# Antibody substitutions against ribosomal protein bL21

The target is large ribosomal subunit protein bL21 from Pseudomonas aeruginosa.

Target sequence (residues carry no prefix): MYAVIVTGGKQHKVTEGEFLKVEKLDVATGEAIDFDRVLLVANGEDVKIGLPVVEGAKVTAEVVSHGRHDKVRIIKFRRRKHHMKRQGHRQWFTEIKITGIQA

Starting Fv (heavy chain H: and light chain L:, each numbered sequentially): VH: EVQLVESGGGLVKPGGSLRLSCAASGFTFGEYTMHWVRQTPEKRLEWVATIIVRLGITYFPDSVKGRFTISRDNAKNSLYLQMNSLRAEDTAVYYCARLVYIASGDTSTLRTVWGQGTTVTVSS VL: DIVMTQTPLSLSVTPGQPASISCKSSQRIALPKGKDDLNWYLQKPGQSPQLLIYYASTRASGVPDRFSGSGSGTDFTLKISRVEAEDVGVYYCMQNLENPRTFGGGTKVEIK

The two are predicted to dock like this:
């Protein structure tokens, strides 16, 4: 059984028990979070597809940690020549564990 | 309707033990972090135990650490608080609670549910 | 443990007048590059506590707009712009950043 959720403007295919990193959530470690924007729930041959969301569906999770990704260098190009600027940038993420999928 | 109902309170002597239960309904119990909170006769609130889903990790304040144990039975939708070596200062109304954030788009809202409480009196 | 210090211990307020409650934490209670993880609860007589404010300033669902929270870092305030009879009870702040969660000592609000 899996679901597709939207958080942080990105889609994630998730299964129960899975650990994954998502865009930063303002939720402390150990707290429970429910995602109610579920695009799809598949249980074998039984597939529920949202229009755009599957009504009444939710994916439950627990916040494991917060962290920053490795530095990503932002390179700016100017059209008329090889002028490049580099900036160190680290995006925050939240690691979650999927605790349940409810259709 | 999410509901939490505590039971098992009563009168106990100092040094004694008591086990509290919290029956949960209206949600899939095993998917959520659960808490115990107590309120003293002086109306002070104290968070006394937390159990999370991941590996059953537990948290306690120093005031009860080593004396209290929290556990869950997901098949029975039940949360337990085992209280040992009870002291007069453990006299309180004990609540179980669930806190959950609902992420809807780019906003998160906090929802809380508390039970009605069960009274524990520790007295000679 | 994070200590939450709440003042005053009690308020006696004429109906329709404002009330203000202070809560100070022993350390910063902000999430990394995020919101202050500070809740306010009201316990009305004979009831379990109910959530009023979370993230220091966000009203919970169904809470009237006469309740407002403010502050950041270690200093927080709950204001009731016009106290009504139904606002009677004990108000608590709570840090929700780390375990063990800790409460302020409570503020009893009464109508005089």
């Amino acid at each position: 059984m899996y679901a597709v959720i939207v958080t942080g403007g990105k889609q994630h295919k998730v299964t129960e028990g899975e650990f994954l990193k998502v865009e930063k959530l303002d939720v402390a470690t150990g707290e429970a979070i429910d995602f109610d924007r579920v695009l799809l729930v598949a249980n074998g041959e039984d597939v529920k597809i949202g229009l755009p969301v599957v009504e009444g569906a939710k994916v439950t999770a627990e916040v494991v940690s917060h962290g920053r990704h490795d530095k990503v260098r932002i390179i700016k190009f100017r059209r008329r020549k090889h002028h490049m600027k580099r900036q160190g940038h680290r995006q925050w993420f939240t690691e979650i564990k999927i605790t349940g999928i409810q259709a | 309707e999410v509901q939490l109902v505590e039971s098992g309170g009563g009168l106990v002597k100092p040094g004694g033990s008591l086990r509290l239960s919290c029956a949960a309904s209206g949600f899939t119990f095993g998917e959520y972090t659960m808490h115990w909170v107590r309120q003293t006769p002086e109306k002070r609130l104290e968070w006394v135990a937390t159990i999370i889903v991941r590996l059953g990790i537990t948290y306690f304040p120093d005031s009860v650490k080593g004396r209290f144990t929290i556990s869950r039975d997901n098949a029975k939708n039940s949360l337990y608080l085992q209280m040992n070596s009870l002291r007069a200062e453990d006299t309180a109304v004990y609540y179980c609670a669930r806190l959950v954030y609902i992420a809807s788009g780019d906003t998160s809202t906090l929802r809380t549910v508390w039970g009605q409480g069960t009274t524990v009196t520790v007295s000679s | 443990d994070i200590v939450m210090t709440q003042t005053p211990l009690s308020l006696s307020v004429t109906p329709g007048q404002p009330a203000s409650i202070s809560c100070k934490s022993s350390q910063r209670i902000a999430l990394p590059k995020g919101k202050d993880d500070l809740n306010w609860y009201l316990q009305k007589p004979g009831q379990s506590p109910q959530l009023l404010i979370y993230y220091a300033s966000t009203r919970a669902s169904g809470v009237p707009d006469r309740f407002s929270g403010s502050g950041s870092g270690t200093d927080f305030t709950l204001k009731i712009s016009r106290v009504e009879a139904e606002d009677v009870g004990v108000y608590y702040c709570m840090q929700n950043l780390e375990n063990p969660r800790t409460f302020g000592g409570g503020t009893k609000v009464e109508i005089k």

Every structure and outcome here comes from computation, and none has been measured in an experiment.

## Step 1: H:E31N and H:T33L

Q: What happens when CDR-H1 trades an acid for an amide, and a hydroxyl for a hydrocarbon?

A: The pair is predicted to diminish binding. H:N31 keeps hydrogen bonds to target T99 and Q102 but loses the one to T60. H:L33 rests against target E31 and A32, yet cannot replace threonine's hydrogen bond to the G30 backbone. The lost polar contacts are a plausible cause.

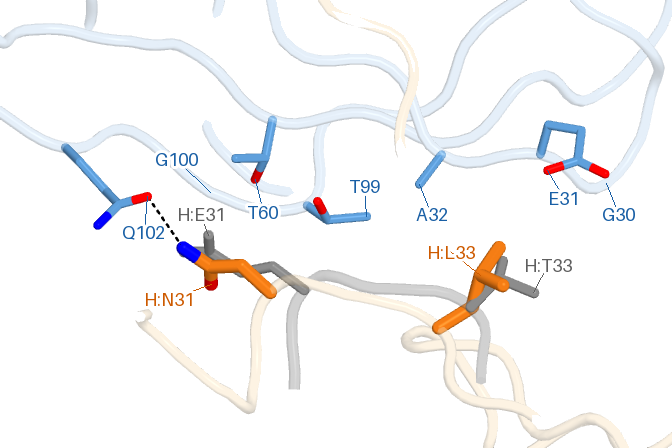
H:E31N and H:T33L near target G30, T60 and Q102, with old side chains gray, new ones orange and target residues blue. These views use one predicted model apiece and draw its polar contacts as dashes; only those that persist from model to model count as bonds in the text.

## Step 2: H:L99H and H:S104M

Q: How does CDR-H3 respond to a histidine and a methionine?

A: Predicted binding diminishes sharply. Before, H:L99 only grazes the target, while H:S104 hydrogen-bonds to target D36. Methionine cannot offer that bond, but the variant has no reliable placement, so the cause stays uncertain.

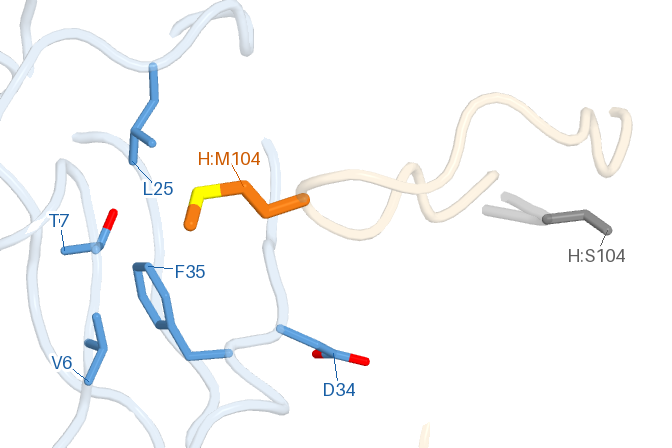
H:S104M, with the old binder laid onto the new pose, near target L25, D34 and F35.

## Step 3: H:E31I and L:K33Y

Q: Suppose two charged side chains become isoleucine and tyrosine. What follows?

A: Predicted binding stays about level, and the start remains the best design so far. H:I31 keeps its packing but gives up hydrogen bonds to target T60 and Q102. L:Y33 retains lysine's contact with target W92 and spreads over K24, L25, D26 and H66. Those gains may be offset by the losses, which include the salt bridge from H:R54 to target E62.

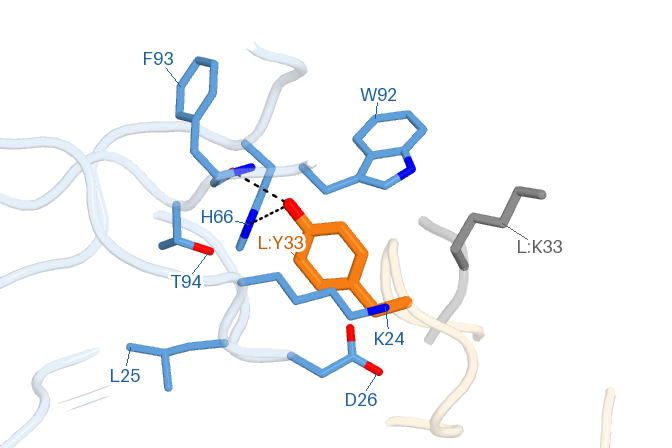
L:K33Y among target K24, D26, H66 and W92.

## Step 4: H:L99F

Q: What does an aromatic ring do near the base of CDR-H3?

A: It is predicted to diminish binding slightly. Like leucine, it only brushes target E31 and A32. The added bulk may nudge other residues, since H:V100 loses contact with target D34.

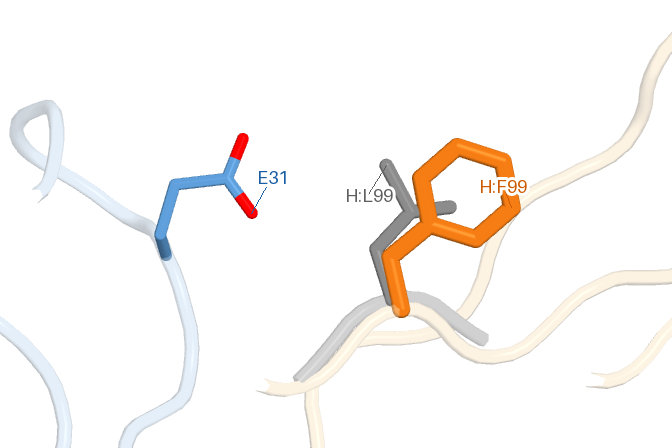
H:L99F beside target E31.

## Step 5: H:I52H and H:G105Q

Q: What if CDR-H2 and CDR-H3 each take a polar side chain?

A: These substitutions are predicted to diminish binding greatly. Originally, H:I52 lies against target G30 and E62, and H:G105 just reaches R37. Lost packing or reduced loop freedom could matter, but the new complex is too uncertain to tell.

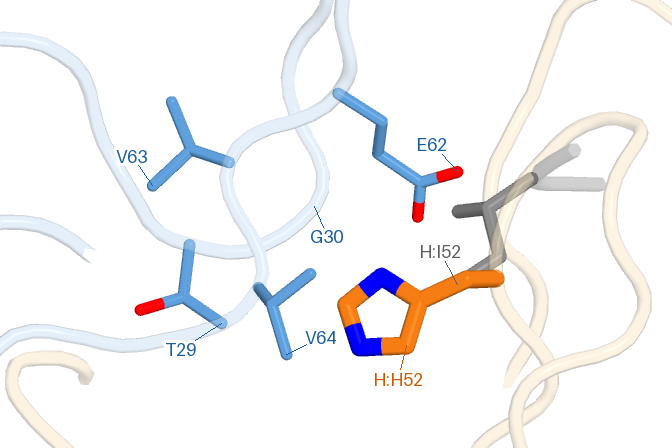
H:I52H near target G30, E62 and V64.

## Step 6: L:G34Q and L:K35H

Q: How does CDR-L1 fare with glutamine and histidine side by side?

A: Modelled binding diminishes steeply. L:Q34 leans on target K24 and D26, which glycine hardly reaches, and L:H35 adds hydrogen bonds to D26 where lysine only packs. These added contacts do not explain the result. Perhaps the loop needs a backbone shape that glycine adopts easily.

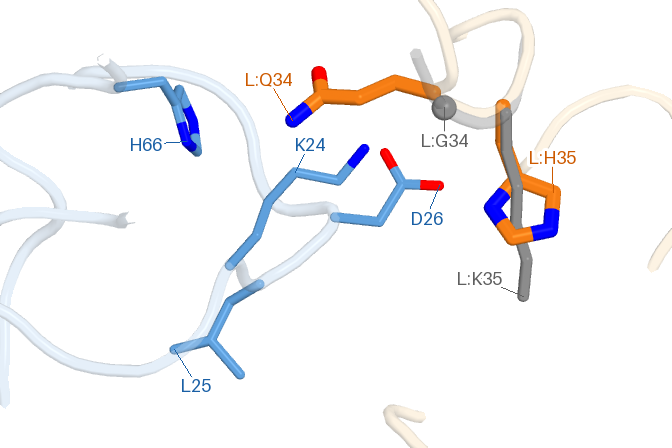
L:G34Q and L:K35H beside target K24, D26 and H66.

## Step 7: H:T33Q and H:V100D

Q: What comes of replacing two small, branched side chains with an amide and an acid?

A: A large loss of binding is predicted, with no trustworthy arrangement of the complex. In the starting design, H:T33 bonds to the target's G30 backbone and H:V100 sits against A32 and D34. An aspartate there might repel D34, though neither substitution is tested alone.

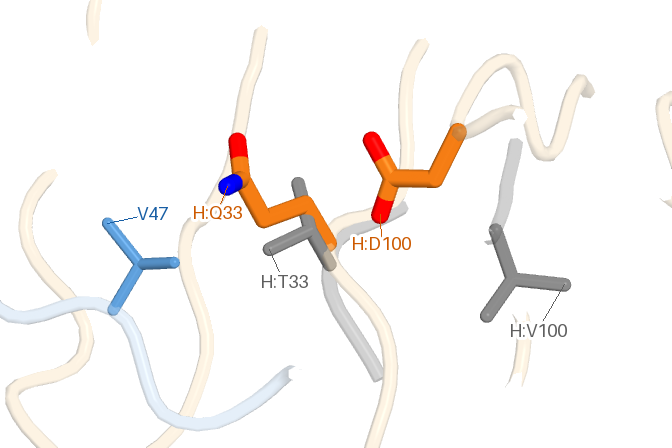
H:T33Q and H:V100D, with the old binder laid onto the new pose and target V47 drawn.

## Step 8: H:E31N and L:K33G

Q: What if H:E31N returns, this time with a glycine in CDR-L1?

A: This combination is predicted to boost binding slightly and becomes the best design so far. H:N31 keeps hydrogen bonds to target T60 and T99, though not Q102. L:G33 gives up lysine's packing against target W92, while nearby L:K35 gains a salt bridge to D26, possibly through a more flexible loop. The result also hints that H:T33L is the costlier half of step 1.

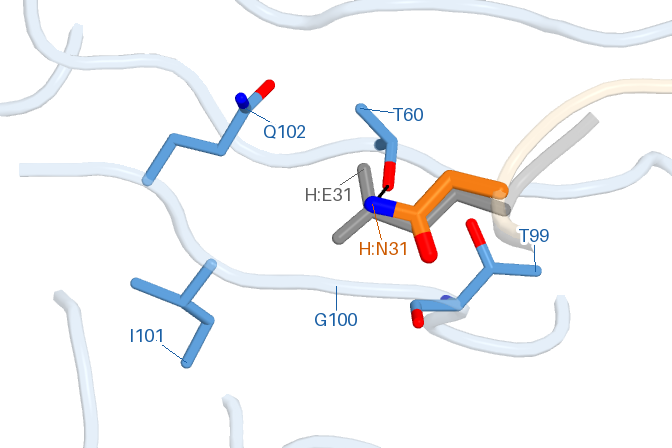
H:E31N near target T60, T99 and Q102.

## Step 9: L:P32G and L:G33D

Q: How does the same loop take losing its proline and gaining an acid?

A: The change is predicted to diminish binding severely. L:P32 rests on target H66 and W92, whereas glycine scarcely reaches W92. L:D33 touches target K24 but brings negative charge close to D26. Lost packing and repulsion may both contribute.

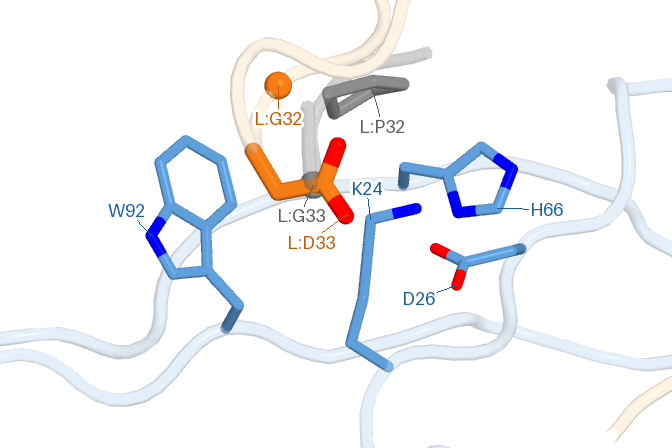
L:P32G and L:G33D near target K24, D26, H66 and W92.

## Step 10: H:R54Y and H:S108Y

Q: What do two tyrosines do in the heavy chain?

A: They are predicted to boost binding, and both are carried forward. H:Y54 exchanges arginine's salt bridge with target E62 for a backbone hydrogen bond to it, and packs against F19. Where serine barely meets target I33, H:Y108 covers L25, D26, V27 and I33 and bonds to the D26 backbone. Burying nonpolar surface probably helps, although each ring's share is unknown.

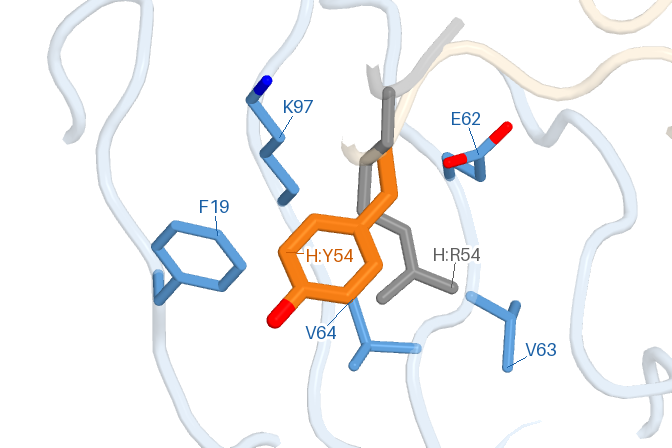
H:R54Y among target F19, E62, V64 and K97.

## Step 11: H:N31Y and L:L97I

Q: And another tyrosine, paired with an isoleucine in CDR-L3?

A: Predicted binding is essentially unchanged, so neither is kept. H:Y31 extends the packing from target T99 to T60, G100 and Q102, while L:I97, like leucine, only skims A28. More contact need not mean a better design.

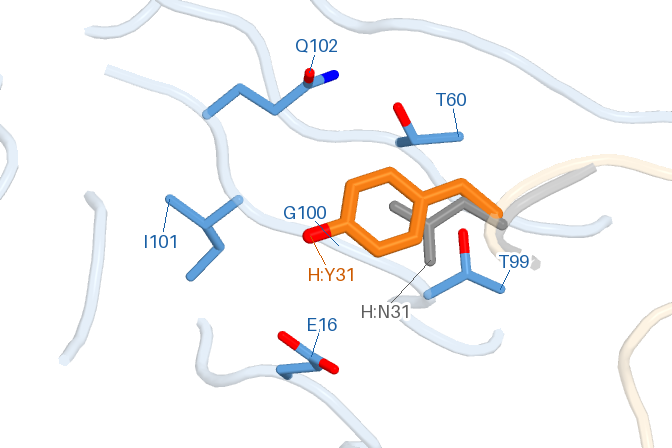
H:N31Y beside target T60, T99, G100 and Q102.

## Step 12: H:A103I and L:R101Y

Q: What happens when a CDR-H3 alanine grows and a CDR-L3 arginine turns aromatic?

A: A boost in binding is predicted, making this the best design so far. H:I103 keeps alanine's backbone bonds to target D34 and D36 and reaches beyond I33 and F35 to L25, a nonpolar patch that plausibly suits isoleucine. L:Y101 replaces a salt bridge to target E31 with a hydrogen bond and packing. Either substitution could supply the gain.

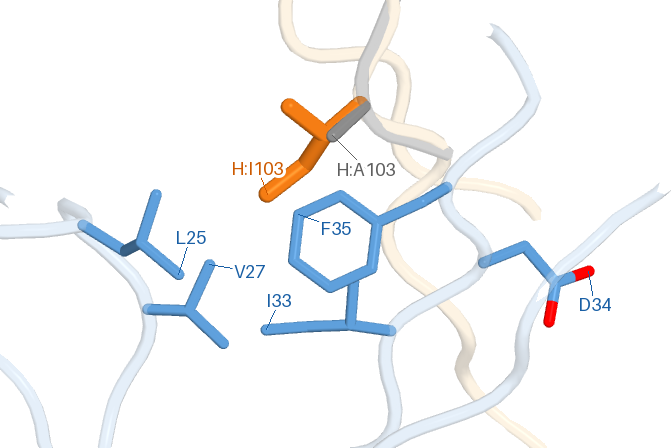
H:A103I near target L25, I33 and F35.

## Step 13: L:D37H

Q: How does histidine compare with aspartate late in CDR-L1?

A: Histidine is predicted to boost binding a little and is retained. L:D37 hardly touches target A28, whereas L:H37 hydrogen-bonds to D26 and packs against D26 and V27. A hydrogen-bond donor likely suits this acidic loop better than another acid does.

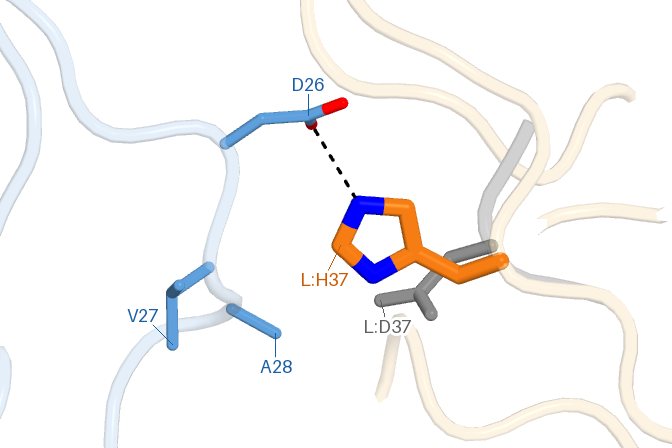
L:D37H beside target D26, V27 and A28.

## Step 14: H:I102N and H:Y108T

Q: What if two bulky CDR-H3 residues become smaller and more polar?

A: Modelled binding holds about steady, and the pair is not adopted. H:N102 hydrogen-bonds to target D36, where isoleucine only packs. H:T108 loses the ring's contacts with target D26 and barely reaches V27. The effects may cancel, or H:Y108 may matter less than its contacts suggest.

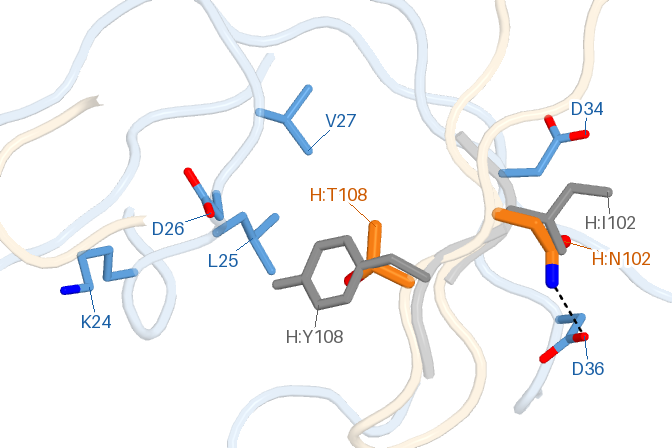
H:I102N and H:Y108T near target D26, V27 and D36.

## The resulting design

The overall best is the design from step 13, whose predicted binding is far stronger than the start's. It carries H:E31N, H:R54Y, H:A103I, H:S108Y, L:K33G, L:D37H and L:R101Y.

Final sequence: VH: EVQLVESGGGLVKPGGSLRLSCAASGFTFGNYTMHWVRQTPEKRLEWVATIIVYLGITYFPDSVKGRFTISRDNAKNSLYLQMNSLRAEDTAVYYCARLVYIISGDTYTLRTVWGQGTTVTVSS VL: DIVMTQTPLSLSVTPGQPASISCKSSQRIALPGGKDHLNWYLQKPGQSPQLLIYYASTRASGVPDRFSGSGSGTDFTLKISRVEAEDVGVYYCMQNLENPYTFGGGTKVEIK

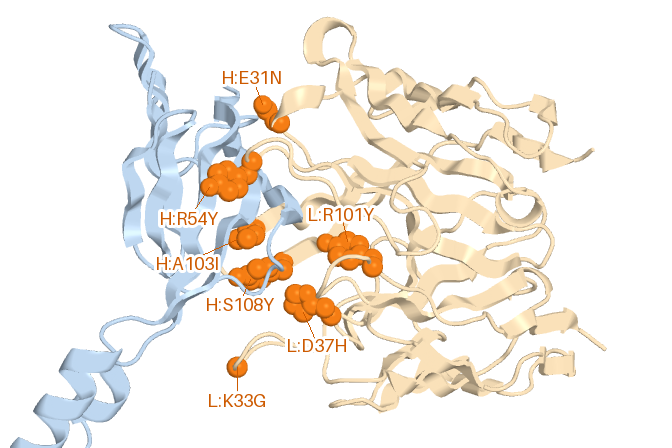
The final complex, with the target pale blue, the binder pale orange and side chains that differ from the start as orange spheres.

## What bL21 wants from a binder

The predictions favor a CDR-H3 that pairs with the target like an extra strand, with H:Y101 and H:I103 bonding backbone to backbone with target A32, D34 and D36. Around it, they favor nonpolar side chains at H:100 and H:103, and small hydroxyl-bearing ones at H:33 and H:104, facing target G30 and D36.

The best design also places tyrosines at H:54, H:108 and L:101, against target F19, V27 and E31 respectively. In CDR-L1, it keeps L:P32 on target W92, follows it with two glycines and offers L:H37 as a partner for D26. H:31 appears tolerant of varied side chains. Most of these preferences are inferred from paired substitutions.

The predictions argue against acids near target D26 or D34, rings at H:99, and the polar pair tried at H:52 and H:105. They also suggest caution in replacing L:P32 or L:G34, even when the replacement adds contacts.